# Swaps in a minibinder against a YD repeat protein

The target is a YD repeat protein (two copies) from Lactobacillales.

Target sequence: MKNDADNFVSEEVITQEGKTVVQKYEYDSLGQVTQMTVCDKNKKKELASYAYSYDLAGNKLTSTETINGKEQTTGFTYDDNNRLLSMKNDDQTIKYEYDKNGNRVKQSGTDEVLDYIYDTGNRLQ

Starting binder: SSSSSSSSSIERLLRQLVNLMPRAFEDFMADIQRLRDAEGSPDSAPSFYSFSPAGRELWREYRQDLGRQILDIVERIEAAERQ

The two are predicted to dock like this:
Amino acid sequence: MKNDADNFVSEEVITQEGKTVVQKYEYDSLGQVTQMTVCDKNKKKELASYAYSYDLAGNKLTSTETINGKEQTTGFTYDDNNRLLSMKNDDQTIKYEYDKNGNRVKQSGTDEVLDYIYDTGNRLQ
Amino acid sequence: SSSSSSSSSIERLLRQLVNLMPRAFEDFMADIQRLRDAEGSPDSAPSFYSFSPAGRELWREYRQDLGRQILDIVERIEAAERQ
Repeated sequence: MKNDADNFVSEEVITQEGKTVVQKYEYDSLGQVTQMTVCDKNKKKELASYAYSYDLAGNKLTSTETINGKEQTTGFTYDDNNRLLSMKNDDQTIKYEYDKNGNRVKQSGTDEVLDYIYDTGNRLQ
Repeated sequence: SSSSSSSSSIERLLRQLVNLMPRAFEDFMADIQRLRDAEGSPDSAPSFYSFSPAGRELWREYRQDLGRQILDIVERIEAAERQ
């Protein structure tokens, strides 16, 4: 494992059953992750990369994913308490609702509309 | 009836890979914020300069778990391609 600082790991190698991937990370001057890249070390090729931008509060505003040469950008919006309200890309828009305690209680999309009910503390199963 | 199920399987696995890292990273960011709140840290944007030792360990654990999940998906894609 390669570390530039305790928190700023630039590269990590994971091996399982003879298959090895290298995860690479880049950070902005504020210490926020701006890029994650996964490479297949055996084939010496990039499998996926993700680039991020942030607002002044540190919320993720965009992510751009590239897998097998296909690029997709997702935009994010937040409420006044910095809780995620929506994720939007070319394929779908996913929206979230919260109860008074801040628990995510509903997730809905415009293209595949299923109302998911989360109880307090549970994640989508 | 019969369909091109291996091509459909590879497409599904590719979509899982596309979505895995952003969702895992979002989950980590929520978990680190909960940890910072419990530690009494200022309510500011998460910064890798400000993680406590516990926060650094949480970040390490997330990277390890994410890497294993990616490897599982990649192996499944390669197995489907060999068919």

All structures here are computed, and every binding outcome is a prediction drawn from them, not a measurement.

## Design 1: F48Y and R56Y

Problem: How do F48Y and R56Y affect predicted recognition of the target?

Solution: Predicted recognition looks essentially the same. The binder's loop residue F48 packs against target F8, Y27 and G31, while Y48 finds no steady partner. In helix 2, Y56 keeps target N7 and adds F8, possibly compensating. The starting binder remains the incumbent, the best design so far.

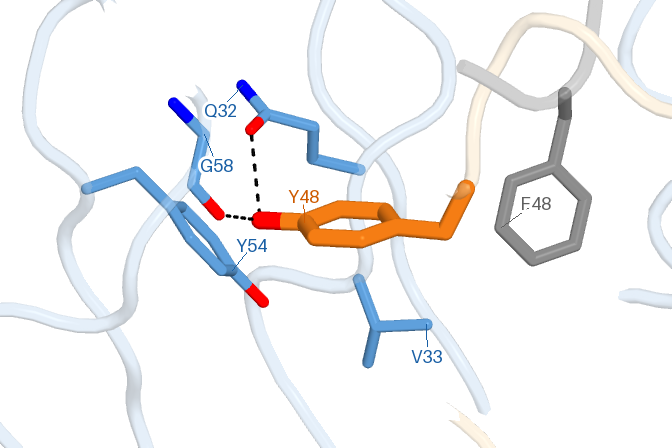
F48Y near target Q32, V33 and Y54, with the old binder overlaid on the new pose (old side chain gray, new orange, target residues blue). Here and below, any dashes link polar atoms that lie close in one sampled model; a bond that most other predictions lack is treated as absent in the text.

## Design 2: S47A and Y49R

Problem: Do S47A and Y49R raise, lower or preserve predicted binding?

Solution: They preserve it in the model. Without a hydroxyl, A47 loses the hydrogen bond to the backbone of target L30. R49 only grazes L30, where tyrosine rested against both it and target F8. These loop contacts seem dispensable, and the incumbent stays.

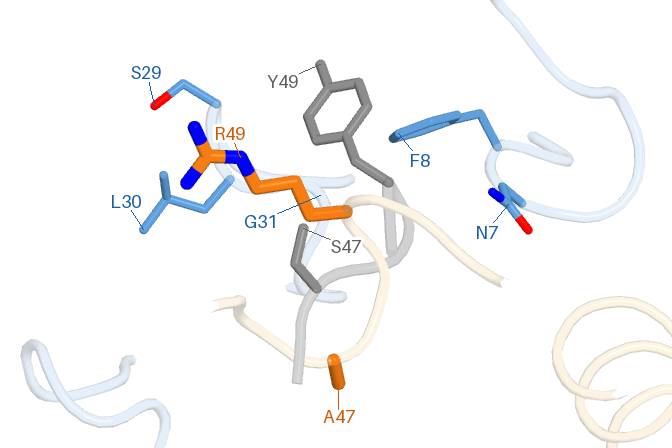
S47A and Y49R beside target F8, S29 and L30.

## Design 3: R34E and R56Q

Problem: Characterise the predicted outcome of R34E and R56Q.

Solution: Predicted binding is unchanged. Binder position 34, in helix 1, has no steady target contact with either charge. Q56 gives up arginine's contact with target N7 at little apparent cost. Neither swap is kept.

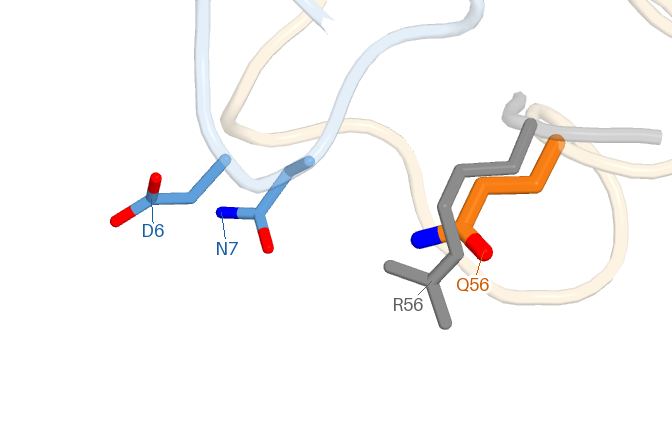
R56Q near target D6 and N7.

## Design 4: M21Y and R56A

Problem: With M21Y and R56A, should we expect the binder to improve?

Solution: No, expect no meaningful change. In helix 1, M21 lies against target M36, V38 and Y50. Tyrosine trades V38 for Y52, still covering this largely nonpolar patch, while A56 just brushes target N7. The incumbent stands.

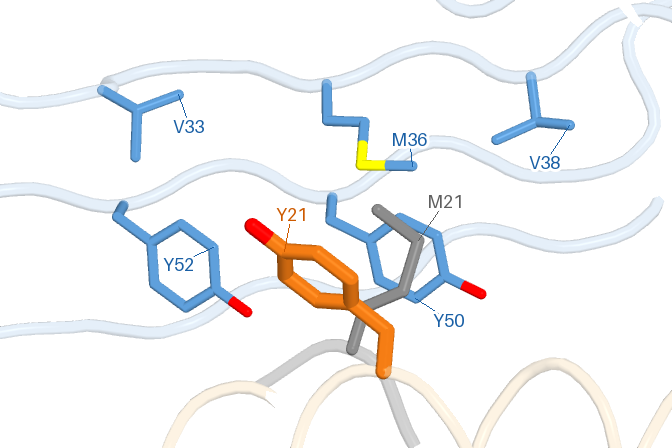
M21Y among target M36, V38, Y50 and Y52.

## Design 5: R56H and L71D

Problem: Would R56H and L71D hurt the binder's modelled grip?

Solution: Yes, predicted binding is far weaker, and no reliable pose emerges. Position 56 tolerates the other replacements, so suspicion falls on L71D. The helix 2 leucine packs against target I14, Q16 and V21, where a short, charged aspartate would probably be costly to bury. Both swaps are dropped.

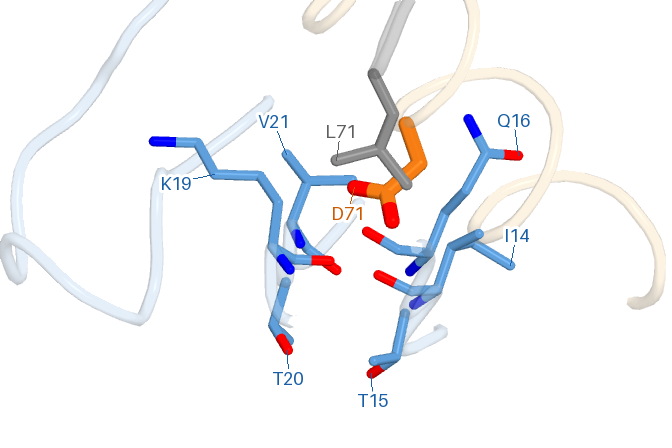
L71D laid onto the earlier pose, near target I14, Q16 and V21.

## Design 6: S5E and Y49K

Problem: Do S5E and Y49K reduce predicted binding?

Solution: No, predicted binding holds. Binder position 5 has no steady partner before or after. K49 keeps target F8 and exchanges packing on L30 for a hydrogen bond to the backbone of target S29. The incumbent stays.

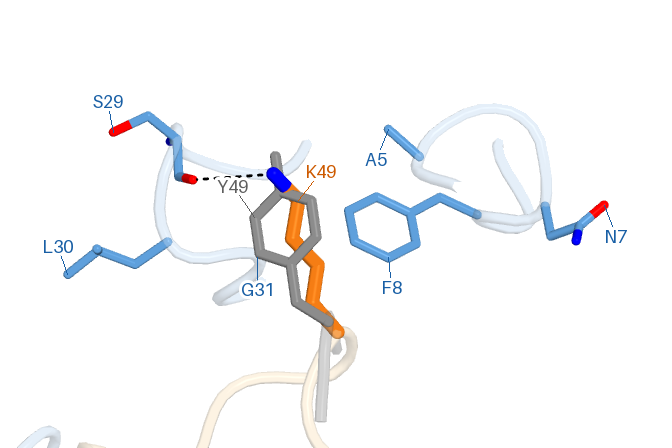
Y49K beside target F8, S29 and L30.

## Design 7: E26K and G67P

Problem: What do E26K and G67P do to modelled recognition?

Solution: Predicted recognition suffers badly, leaving no trustworthy pose. E26 only skims target L84 and M87. G67 sits in helix 2, lightly touching target I14 and Q23. Proline adds bulk and lacks the amide hydrogen a helix needs, making it the likelier cause. Neither swap is kept.

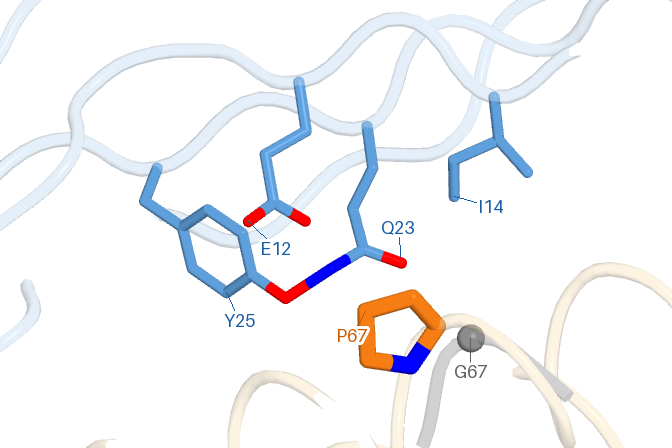
G67P facing target I14 and Q23.

## Design 8: E26R and V74I

Problem: Indicate whether E26R and V74I raise, lower or preserve predicted binding.

Solution: They are predicted to preserve it. R26 has no steady partner, and this tolerance of positive charge further implicates proline in Design 7. The longer I74 turns a glancing contact with target L47 into packing, and binder L71 gains target T20. The incumbent nevertheless stands.

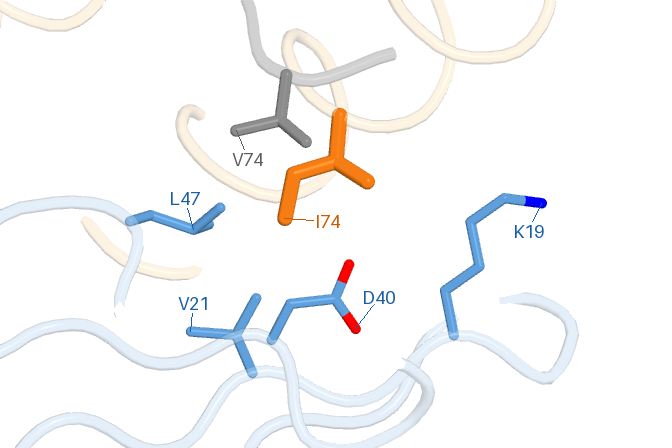
V74I near target V21, D40 and L47.

## Design 9: R68E and L71F

Problem: Characterise the computed outcome of R68E and L71F.

Solution: Computed binding is unchanged. F71 retains leucine's partners, target I14, Q16 and V21, and adds K19, suggesting room for a larger hydrophobic group. Binder position 68 only grazes the target with either charge. The incumbent stays.

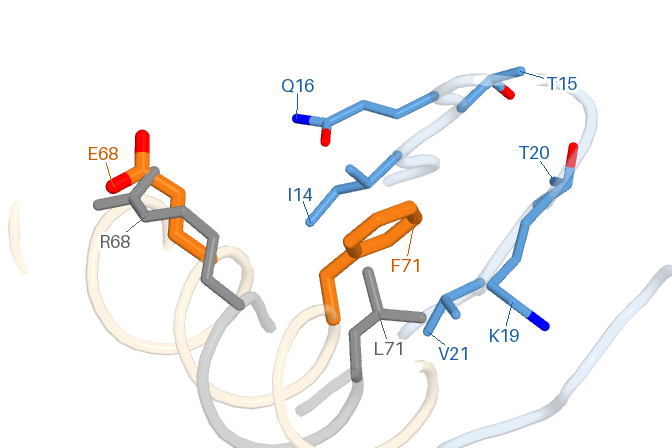
R68E and L71F beside target I14, Q16, K19 and V21.

## Design 10: F51L and Q64E

Problem: Should we expect improvement from F51L and Q64E?

Solution: No, expect no meaningful change. The pose shifts, and binder R68 settles against target Q16. Both swaps remain peripheral: L51 brushes target N7, where phenylalanine had no steady partner, and E64 skims target I14 instead of E12. Neither is kept.

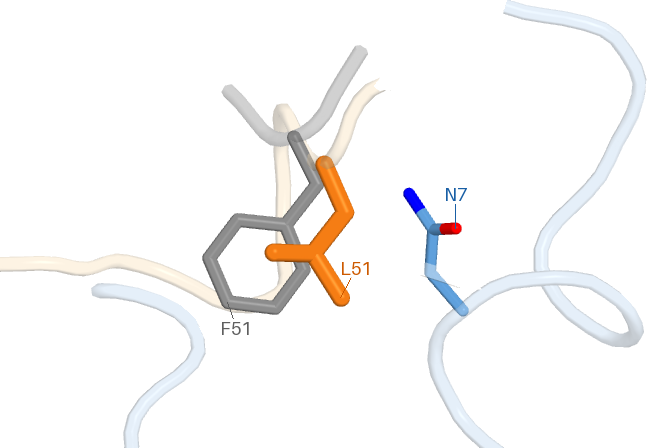
F51L near target N7.

## Design 11: V18A and F25L

Problem: Would V18A and F25L hurt the predicted grip?

Solution: No, they are predicted to improve it. V18 packs against target I67, whereas A18 lightly touches Y50, E65 and I67. Binder position 25 moves from target V33 and M36 to Y52. Smaller side chains may let helix 1 seat better, though neither swap can be credited alone. This becomes the incumbent.

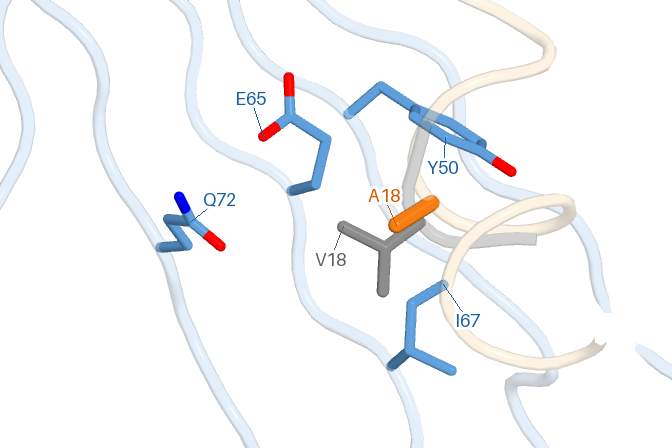
V18A near target Y50, E65 and I67.

## Design 12: L25V and I70V

Problem: Do L25V and I70V reduce modelled binding?

Solution: Yes, they reduce it in the model. V25 scarcely reaches target Y52, leucine's packing partner, while V70 keeps target V38 and binder R68 gains target Q16. Valine's shorter reach at 25, and its poorer fit to a helix, are plausible causes. The incumbent stays.

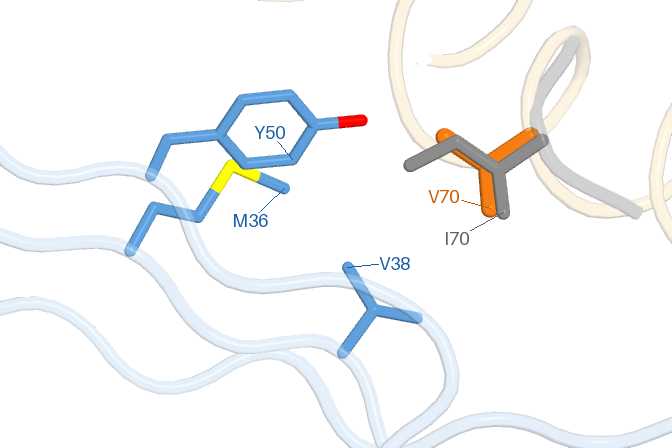
I70V near target M36, V38 and Y50.

## Design 13: A45L and D72A

Problem: How do A45L and D72A affect predicted recognition?

Solution: Predicted recognition improves. Unlike alanine, L45 reaches from the loop to target L30, a hydrophobic pairing. A72 loses aspartate's faint contact with target Q16.

Helix 1 also rearranges. R15 forms a salt bridge with target E65, A18 replaces L17 in backbone hydrogen bonding to target Y50, M21 trades target Y52 for T37, and L17 leaves target I67. The credit cannot be divided, and both swaps enter the incumbent.

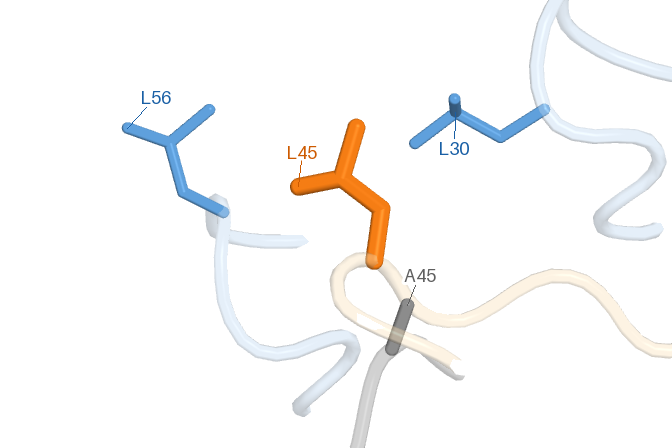
A45L near target L30 and L56, with the old binder overlaid on the new pose.

## Design 14: S6R and P22Q

Problem: Do S6R and P22Q raise, lower or preserve predicted binding?

Solution: They raise it in the model. Binder position 6 still has no steady partner, and Q22 rests on target Y50 as proline did. Removing proline may regularise helix 1, where L14 gains target L47 and I67 and L17 gains target V38, but that explanation is an inference. This becomes the incumbent.

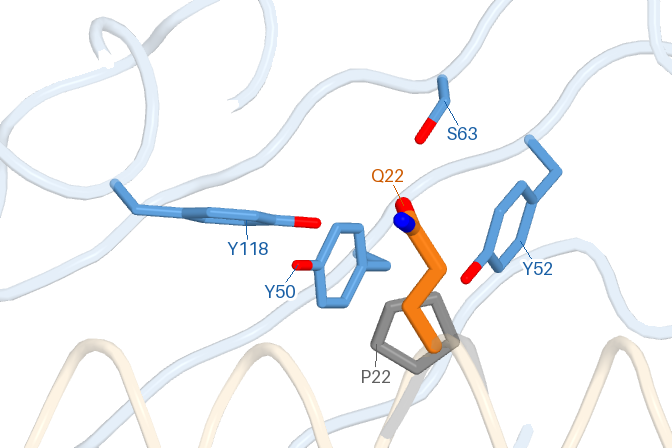
P22Q near target Y50, Y52 and S63.

## Design 15: R15L and M21I

Problem: Characterise the predicted outcome of R15L and M21I.

Solution: Predicted binding is severely impaired. L15 loses arginine's salt bridge to target E65 and its packing on I67. The branched I21 keeps target M36, V38 and Y50 but loses T37, A48 and S49, which flexible methionine reaches.

Binder L14, L17 and L25 also shed contacts. Helix 2 gains some packing, but its R82 approaches the like-charged target K19. Either swap could be responsible, and both are dropped.

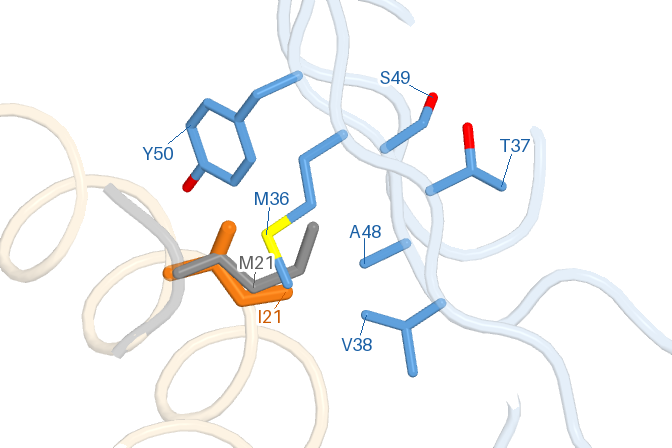
M21I over target M36, T37, V38 and Y50.

## Design 16: I70V and V74I

Problem: With I70V and V74I, should we expect improvement?

Solution: No, expect no meaningful change. V70 keeps target V21 and V38, I74 firms up valine's light contacts with target V21, D40 and L47, and binder L66 gains target Q23. Tolerance of V70 here points toward L25V as the problem in Design 12. The incumbent stays.

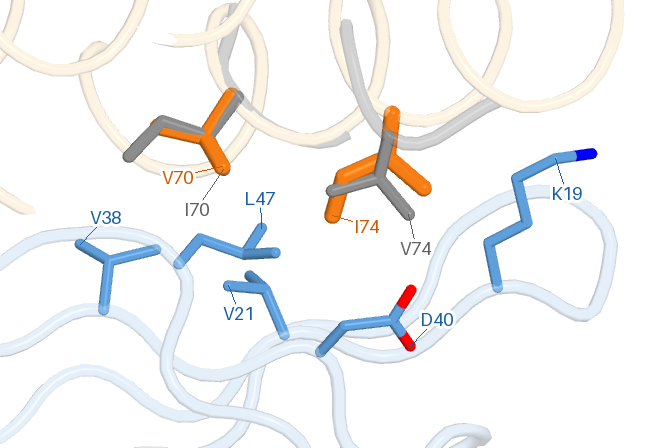
I70V and V74I near target V21, V38, D40 and L47.

## The best design and what the target wants

Design 14 is best overall and is predicted to bind far better than the start. It carries S6R, V18A, P22Q, F25L, A45L and D72A.

Final binder: SSSSSRSSSIERLLRQLANLMQRALEDFMADIQRLRDAEGSPDSLPSFYSFSPAGRELWREYRQDLGRQILAIVERIEAAERQ

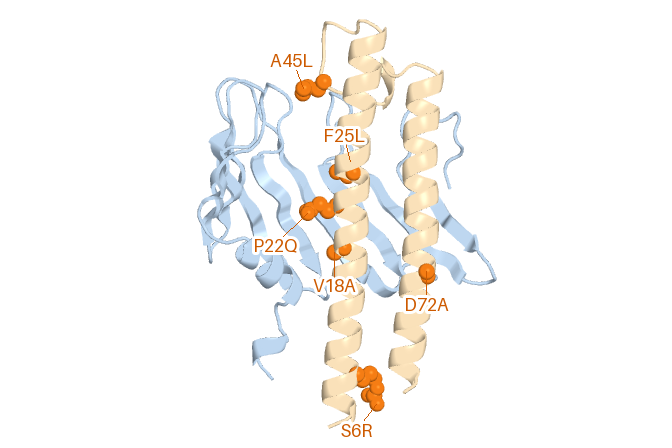
The final complex, with the target pale blue, the binder pale orange and changed side chains as orange spheres.

The predictions favor two helices laid across the target's strands. Helix 1 offers leucines at 14 and 17 to target L47, I67 and V38, small A18 and flexible M21 to the surface around target Y50, and L25 to target V33, M36 and Y52. Q22 replaces a helical proline, and loop residue L45 covers target L30.

In helix 2, the models favor W59 against target Y25 and V33, glycine at 67 beside target Q23, and hydrophobic side chains at 70 and 71 over target V21, V38 and I14. Salt bridges link binder R15, E26, R63 and E78 to target E65, K60, E12 and K19, respectively. Binder positions 47 to 49 and 56 appear forgiving.

The predictions argue against proline at 67, aspartate at 71, valine at 25, and R15L combined with M21I, though each warning rests on paired swaps.